The target is 8-oxo-dGTP diphosphatase from Coxiella, or possibly one domain of it.

Target sequence: MSRKIKLVSVAVGIIINPQNEVLVSLRPKQAIQGNLWEFPGGKIEVFEDSYQALCRELKEEVDLTVIAAEAIMKVQHCYDDYEVTLEAWRVIKFKGEARGLEGQRIRWMPIENISELPFLEANQVIINYLQQDIITQ

Starting sequence of the 64-residue minibinder: SKRIIYFRLPALDENDFPFMKEILAEFGGNLEEFFKALARQNKVSVEEVEKTFYRIKEKYEAKQ

Modelled complex:
């Protein structure tokens, strides 16, 4: 009997400050894939679209109010029991000062140094995109 | 190739008006297309977007 594959969509925010640092957060030790860094975001719920989820999650997790954003990519990543669609948004303009409202560590990380962090595998494609954009400019 | 920039309409205030003008310029100054885009993104009527835009504009100008 084949196992059913759960399909999950997640919105994440790519938030870059004037110093070319991207906001990252540390997954709790007890979470699935704990102690790995990730881009802030969360599951897209049935009552919302990807942009709504982005805005809600960034306010809830890091206390940032999104003013404007642009969708940059969708990434599929397969786990044993799940297929995740990761929807990445470049946050063009926001208000507030980032804080870890859920007790998680957050960090502004220089984009050229992201590879020094143990990072969630599904997010690696986004990291490559960010580092490629820096190199070509 | 056109960029599609999403705005969060409830989060806009008069201090955002200069930024809104920058994005409007990317629409070639076309208010109709700009309002339609914002209406789709925020799932509201074009009329609601128009009201919000001019309210923000008036508040911004009153502060200048």
């Amino acid at each position: 009997m084949s196992r059913k594959i759960k399909l999950v969509s997640v919105a994440v925010g790519i938030i870059i400050n004037p110093q070319n640092e991207v906001l990252v957060s540390l997954r709790p030790k007890q979470a699935i894939q704990g102690n790995l860094w990730e881009f802030p975001g969360g599951k897209i719920e049935v009552f919302e679209d990807s942009y709504q989820a982005l805005c809600r999650e960034l306010k809830e997790e890091v206390d940032l109010t999104v003013i404007a954003a642009e969708a940059i990519m969708k990434v599929q990543h397969c786990y044993d029991d799940y297929e995740v669609t990761l929807e990445a948004w470049r946050v063009i303009k926001f208000k507030g000062e980032a804080r870890g409202l859920e007790g998680q560590r957050i960090r502004w990380m220089p984009i050229e140094n992201i590879s020094e962090l143990p990072f969630l595998e599904a997010n690696q494609v986004i990291i490559n995109y960010l580092q490629q954009d820096i190199i070509t400019q | 190739s056109k960029r599609i920039i999403y705005f969060r309409l409830p989060a806009l205030d008069e201090n955002d008006f200069p930024f809104m003008k920058e994005i409007l310029a990317e629409f070639g100054g076309n208010l109709e297309e700009f309002f339609k885009a914002l209406a789709r993104q925020n799932k509201v009527s074009v009329e609601e977007v128009e009201k919000t835009f001019y309210r923000i504009k008036e508040k911004y100008e009153a502060k200048q």

The target's site comprises strand residues Thr65 through Glu70, Trp89, Ile92, Lys93 and Lys95, helix residues Tyr51, Gln52 and Cys55, and loop residue Asp49. The binder's first strand pairs with the target's backbone at Ile67 and Ala69.

All structures and binding effects described here come from computation, not measurement. Each mutant is made from the incumbent, the best design so far, and compared with it. Substitutions are always in the binder.

## Mutant 1

What happens when Phe7, in the first strand, changes to Tyr?

Prediction: The substitution is predicted to impair binding, and the starting design remains the incumbent. Either ring rests against target Ala68, but the mutant loses the hydrogen bond from this position's backbone to target Tyr51. Accommodating the added hydroxyl may shift the strand.

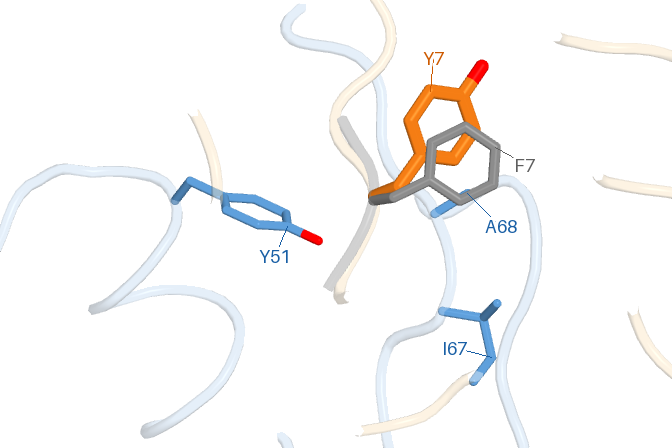
Phe7 to Tyr beside target Tyr51, Ile67 and Ala68, with the old side chain gray, the new one orange and target residues blue. Each close-up shows one of several predicted models, with close polar atoms joined by dashes; the text goes by what most predictions agree on, which may be fewer bonds.

## Mutant 2

How does the binder fare with Arg3 to Asn, Ala11 to Met, Asp13 to Glu and Asp16 to Glu?

Prediction: Predicted affinity decreases sharply, and the set is dropped. In the incumbent, loop residue Arg3 forms a salt bridge with target Glu70, while both aspartates and the Ala11 backbone engage target Lys95. The mutant cannot be placed reliably. Glutamate keeps the charge but reaches farther, which could disturb the arrangement around that lysine, though no single cause is isolated.

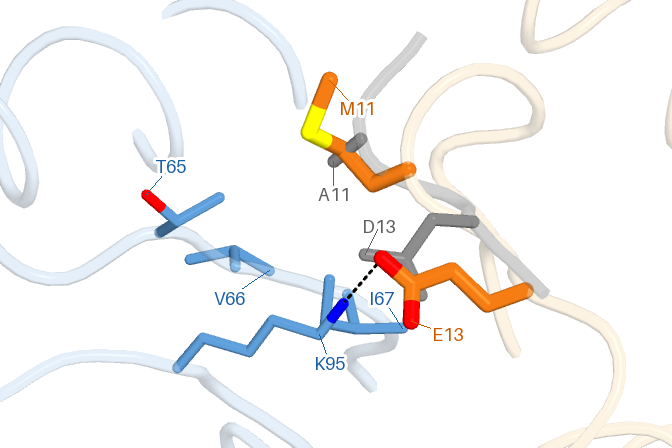
Ala11 to Met and Asp13 to Glu, with target Thr65, Val66, Ile67 and Lys95.

## Mutant 3

What follows from combining Tyr6 to Glu, Asp16 to Gln, Phe19 to Lys and Lys43 to Leu?

Prediction: The combination is predicted to be very harmful, so the incumbent stays. Tyr6 lies against target Tyr51 and Trp89, and Phe19 against target Ala68, Ile92 and Lys93. Asp16 and Lys43 pair with target Lys95 and Asp49, respectively. Trading aromatic rings for charges while neutralizing salt bridges may explain why no dependable complex emerges.

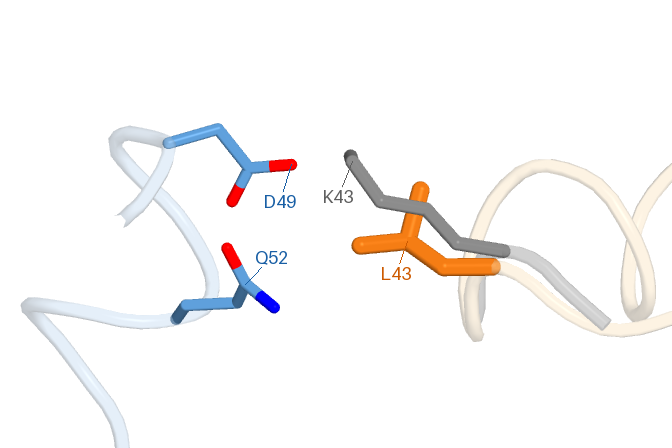
Lys43 to Leu near target Asp49 and Gln52, with the mutant laid onto the incumbent's pose.

## Mutant 4

What is the effect of Arg3 to Tyr, Phe7 to Val, Arg8 to Met and Leu12 to Phe?

Prediction: Predicted binding is reduced, and none is kept. Besides the Arg3 salt bridge, the incumbent has Phe7 against target Ala68, Arg8 against target Cys55, and loop residue Leu12 grazing target Ile67. The mutant's placement is uncertain, so its contacts cannot show which of these largely hydrophobic replacements fits poorly.

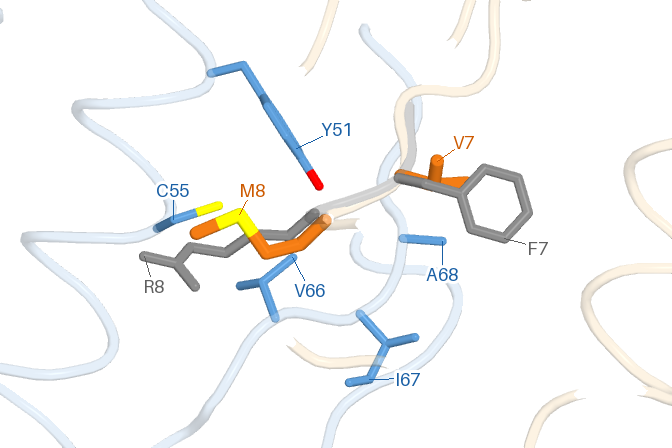
Arg8 to Met and Phe7 to Val, with target Tyr51, Cys55, Val66, Ile67 and Ala68.

## Mutant 5

What does Arg3 to Met do on its own?

Prediction: Predicted affinity increases, and this mutant becomes the incumbent. Met3 gives up the salt bridge to target Glu70 and makes no lasting contact itself, but neighboring binder residue Ile4 now settles against that glutamate. The salt bridge appears dispensable, and releasing it may let the loop sit more comfortably.

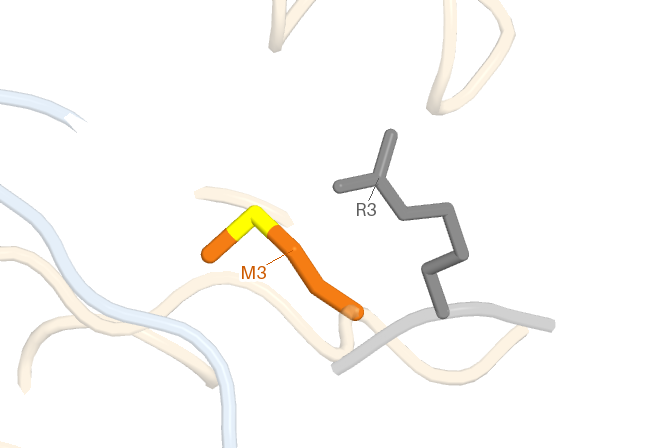
Arg3 to Met, with the earlier binder laid onto the mutant's pose and no target residue close enough to draw.

## Mutant 6

How do Ile4 to Leu, Tyr6 to Met, Asp13 to His and Phe19 to Pro act together?

Prediction: They are predicted to impair binding severely and are discarded. The set alters the new contact with target Glu70, removes the rings that meet target Trp89 and Ile92, and takes an acid away from target Lys95. Proline may also distort the first helix, where Phe19 sits. Without a trustworthy model of the complex, these remain possibilities.

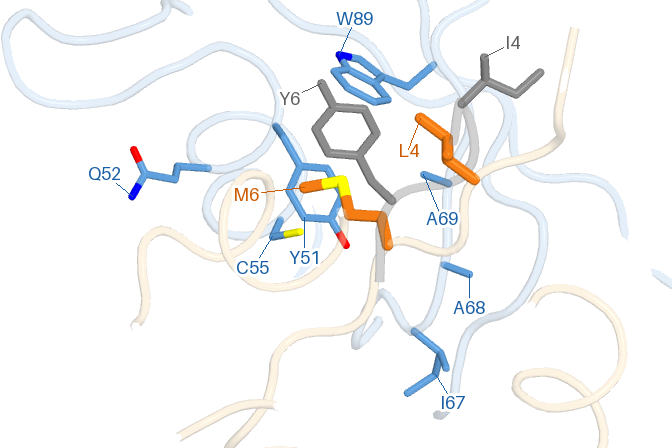
Tyr6 to Met and Ile4 to Leu, overlaid on the incumbent's pose, with target residues including Tyr51, Ala69 and Trp89.

## Mutant 7

What comes of Tyr6 to Glu, Phe7 to Tyr, Asn15 to Tyr and Phe19 to Tyr?

Prediction: Predicted binding is greatly reduced, leaving the incumbent in place. Asn15 only brushes target Lys93, whereas the three original aromatic residues cover the target around Tyr51, Ala68, Trp89 and Ile92. The new contacts are unresolved. Phe7 to Tyr is already unfavorable alone in the starting design, and losing the Tyr6 ring plausibly adds to the cost.

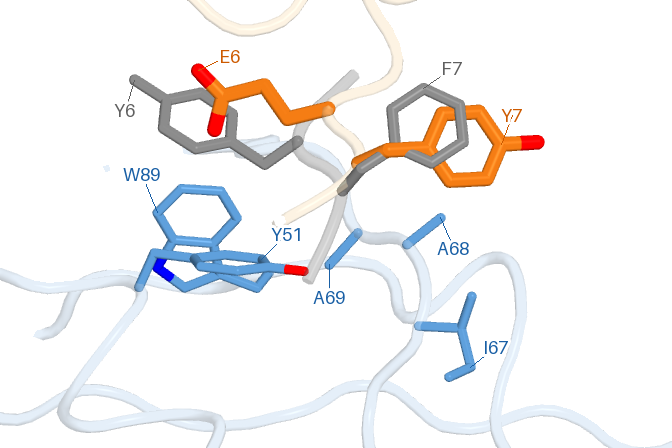
Tyr6 to Glu and Phe7 to Tyr, with target Tyr51, Ile67, Ala68, Ala69 and Trp89.

## Mutant 8

Does the loop substitution Ala11 to Thr matter?

Prediction: It is predicted to be very harmful and is not retained. Ala11 hydrogen-bonds to target Lys95 through its backbone, which threonine could also do in principle, yet the mutant finds no convincing bound position. A branched side chain may crowd the nearby target strand or reshape the loop.

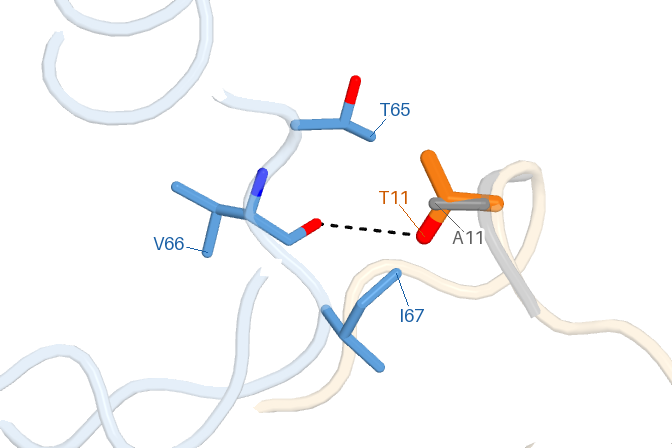
Ala11 to Thr beside target Thr65, Val66 and Ile67.

## Mutant 9

What about Lys43 to Glu, in another loop?

Prediction: Predicted affinity decreases steeply, so Lys43 stays. The lysine forms a salt bridge with target Asp49 and leans on target Gln52. Glutamate would bring like charges together, making repulsion a likely explanation, although the mutant's geometry is too uncertain to confirm it.

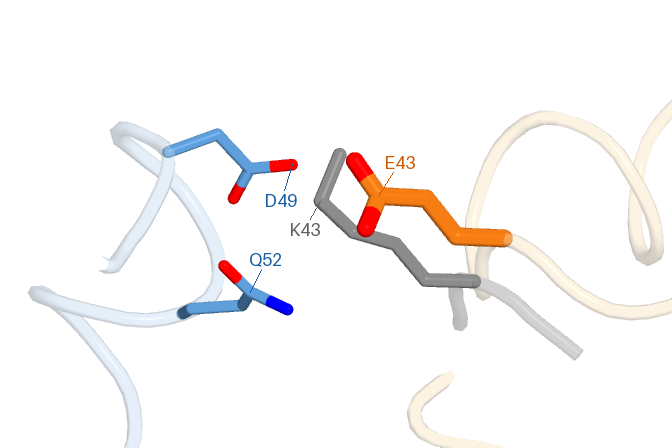
Lys43 to Glu, with target Asp49 and Gln52.

## Mutant 10

How does Arg8 to Asn, in the first strand, affect binding?

Prediction: Predicted binding is greatly improved, giving a new incumbent with Met3 and Asn8. Like arginine, Asn8 touches target Cys55 and uses its backbone to hydrogen-bond with target Tyr51 and Ile67. It adds packing against target Ile67 and a hydrogen bond to the backbone of target Val66. The short amide seems well sized to reach the strand's edge, apparently outweighing the loss of the bond between binder Ala11 and target Lys95.

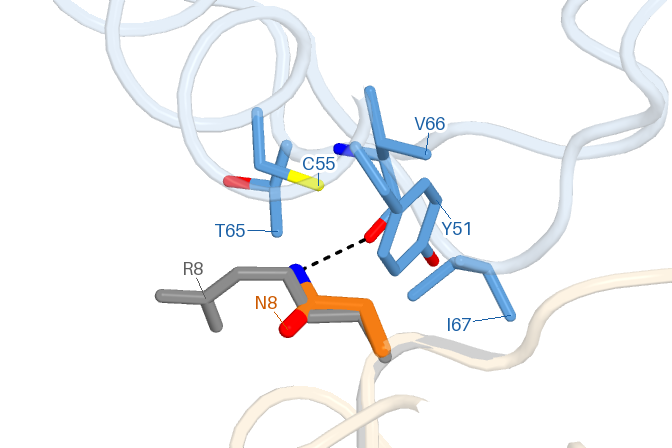
Arg8 to Asn among target Tyr51, Cys55, Thr65, Val66 and Ile67.

## Mutant 11

What results from Asp13 to Thr, in the loop after that strand?

Prediction: Predicted binding is essentially unchanged, and the incumbent keeps Asp13. The salt bridge to target Lys95 becomes a hydrogen bond. A neutral polar partner seems sufficient here, perhaps because binder Asp16 still supplies a negative charge.

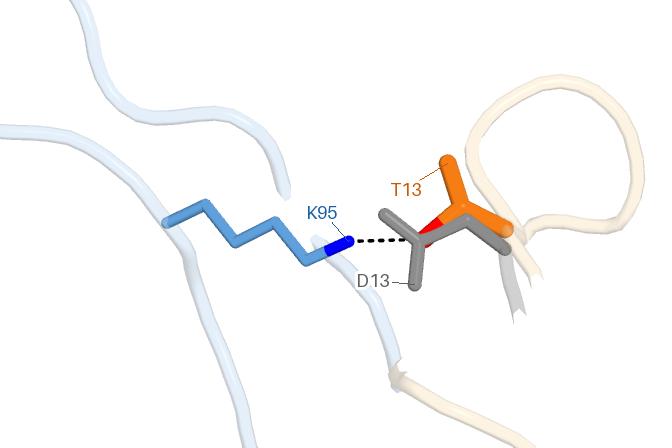
Asp13 to Thr next to target Lys95.

## Mutant 12

Does Lys63 to Ser, in the third helix, make a difference?

Prediction: The substitution is predicted to be harmless, with no clear gain, and is not adopted. Neither residue is in steady contact with the target, consistent with length and charge mattering little here.

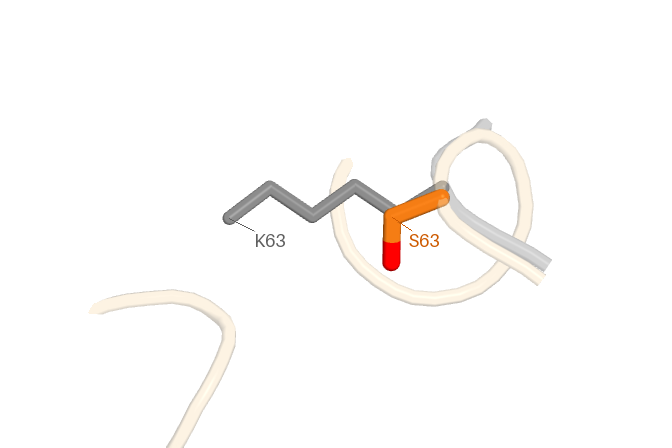
Lys63 to Ser, with no target residue near enough to show.

## Mutant 13

What does enlarging a ring, Tyr60 to Trp, bring?

Prediction: Predicted affinity stays about level, and the incumbent stands. Both rings lie outside the interface, in the third helix, so the extra aromatic surface finds no partner on the target.

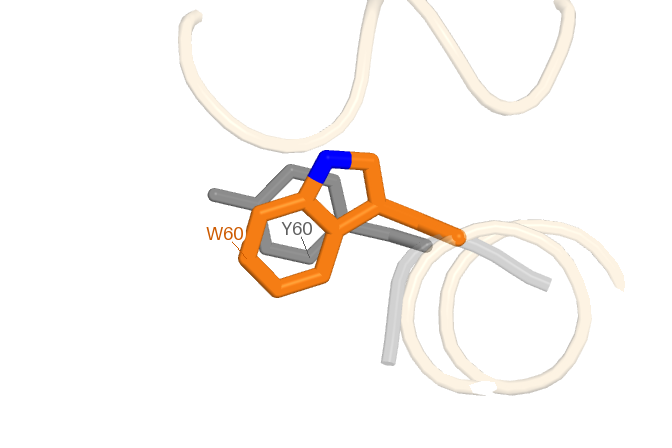
Tyr60 to Trp, with no target residue in drawing range.

## Mutant 14

How does the charge reversal Glu48 to Lys fare?

Prediction: It is predicted to be roughly neutral and is left behind. Neither side chain at this third-helix position engages the target consistently. Unlike the reversal at binder position 43, this one has no salt bridge with the target to break.

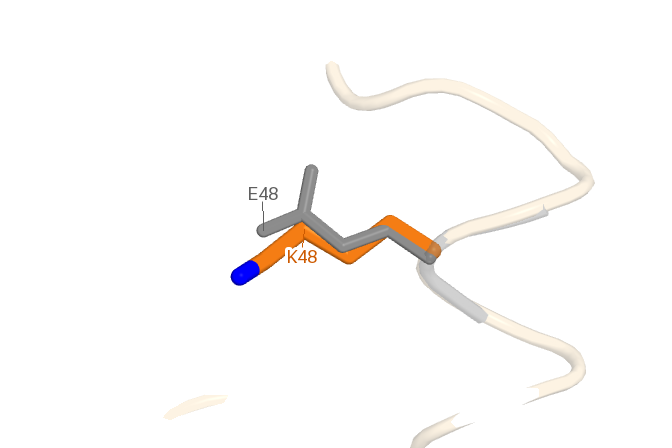
Glu48 to Lys, with no target residue close enough to appear.

## Mutant 15

What is the joint effect of Ile4 to Pro, Asp13 to Thr, Glu32 to Gln and Leu38 to Ile?

Prediction: The set is predicted to be helpful, and all four join the incumbent. Pro4 preserves the contact with target Glu70, and Thr13 again replaces the salt bridge to target Lys95 with a hydrogen bond. Positions 32 and 38, in the second helix, stay off the interface, while binder Phe7 loses its packing against target Ala68. These contacts do not explain the gain. Proline might stiffen its loop, but cannot be credited separately.

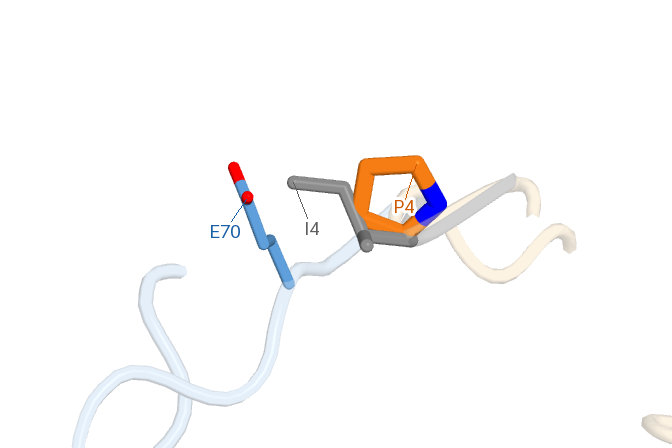
Ile4 to Pro beside target Glu70.

## Mutant 16

Where do Ile5 to Glu, Asn8 to Thr, Asp16 to Glu and Phe19 to Tyr lead?

Prediction: Predicted affinity decreases greatly, and the incumbent is retained. Ile5 nestles against target Glu70 and Ile92, an unpromising setting for an acid. Threonine may miss the bond that Asn8 makes to target Val66. The other substitutions lengthen Asp16, which bridges target Lys93 and Lys95, and add a hydroxyl to the packed Phe19 ring. Any could contribute, and how this mutant would dock is unclear.

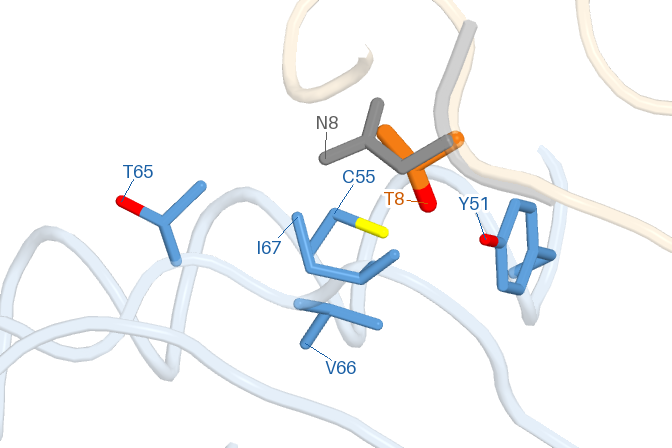
Asn8 to Thr, overlaid on the incumbent's pose, with target Tyr51, Cys55, Thr65, Val66 and Ile67.

## Mutant 17

What happens with Lys in the third helix, through Thr52 to Lys?

Prediction: Predicted binding is about the same, so Thr52 remains. Threonine has no regular partner on the target, and lysine gains none despite its longer reach.

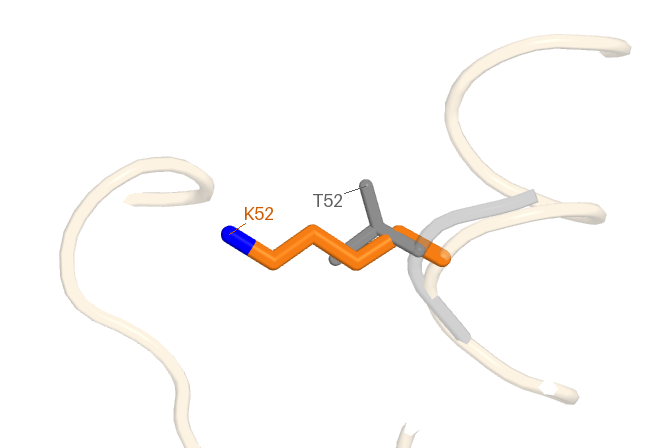
Thr52 to Lys, with no target residue near enough to draw.

## Mutant 18

What does Phe19 to Asn, in the first helix, do alone?

Prediction: It is predicted to impair binding strongly and is rejected. Phenylalanine covers target Ala68, Ile92 and Lys93, whereas asparagine only skims Ala68 and Lys93. Binder Phe7 regains contact with target Ala68, but binder Tyr6 loses its backbone hydrogen bond to target Tyr51. A small polar amide probably cannot fill this largely nonpolar patch, and the disturbance seems to reach the strand.

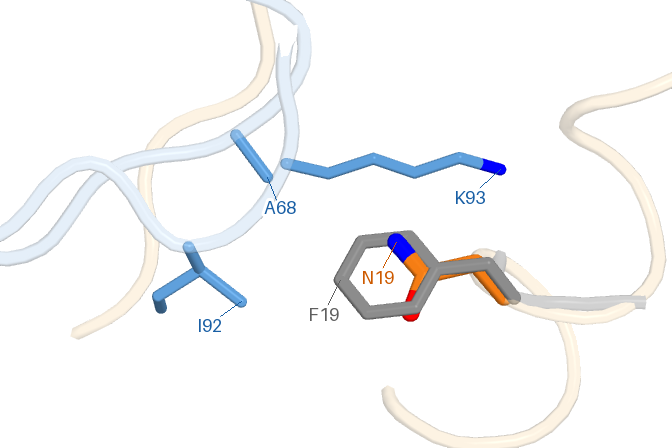
Phe19 to Asn, with target Ala68, Ile92 and Lys93.

## What the predictions favor

The best design overall is mutant 15, carrying Arg3 to Met, Ile4 to Pro, Arg8 to Asn, Asp13 to Thr, Glu32 to Gln and Leu38 to Ile. Its predicted binding is far better than the starting design's, and its interface is modelled with confidence.

Final sequence: SKMPIYFNLPALTENDFPFMKEILAEFGGNLQEFFKAIARQNKVSVEEVEKTFYRIKEKYEAKQ

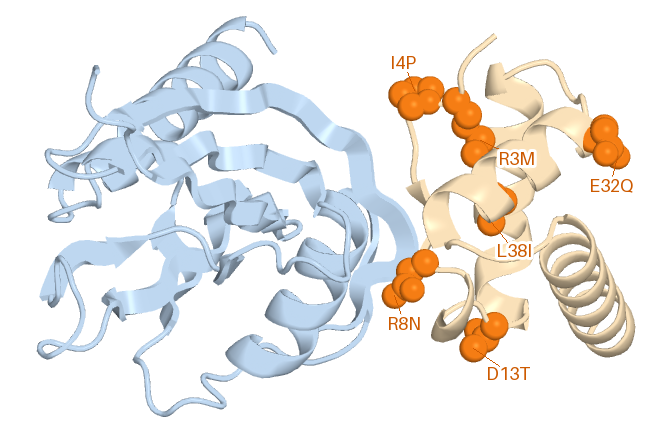
The whole final complex, with the target pale blue, the binder pale orange and side chains that differ from the start as orange spheres.

The predictions favor a binder strand at positions 6 to 8 that pairs with target Ile67 and Ala69 and hydrogen-bonds to target Tyr51. Its best-supported side chain is Asn8, whose short amide reaches the backbone of target Val66. Nonpolar packing comes from Phe19 and Ile5 around target Ile92, and from Tyr6 against target Tyr51 and Trp89, although Ile5 and Tyr6 are only ever changed alongside other residues.

Around this core, the favored pattern is a positive Lys43 facing target Asp49 and either Asp or Thr at position 13 facing target Lys95. The best design also keeps Asp16 by target Lys93 and Lys95, though it is never tested alone. Met is preferred to Arg at position 3, with Ile or Pro at position 4 meeting target Glu70.

The predictions argue against shrinking Phe19 to a polar residue, reversing the charge at position 43, or introducing Tyr at position 7 or Thr at position 11. The third-helix substitutions tried, all outside the interface, make little predicted difference.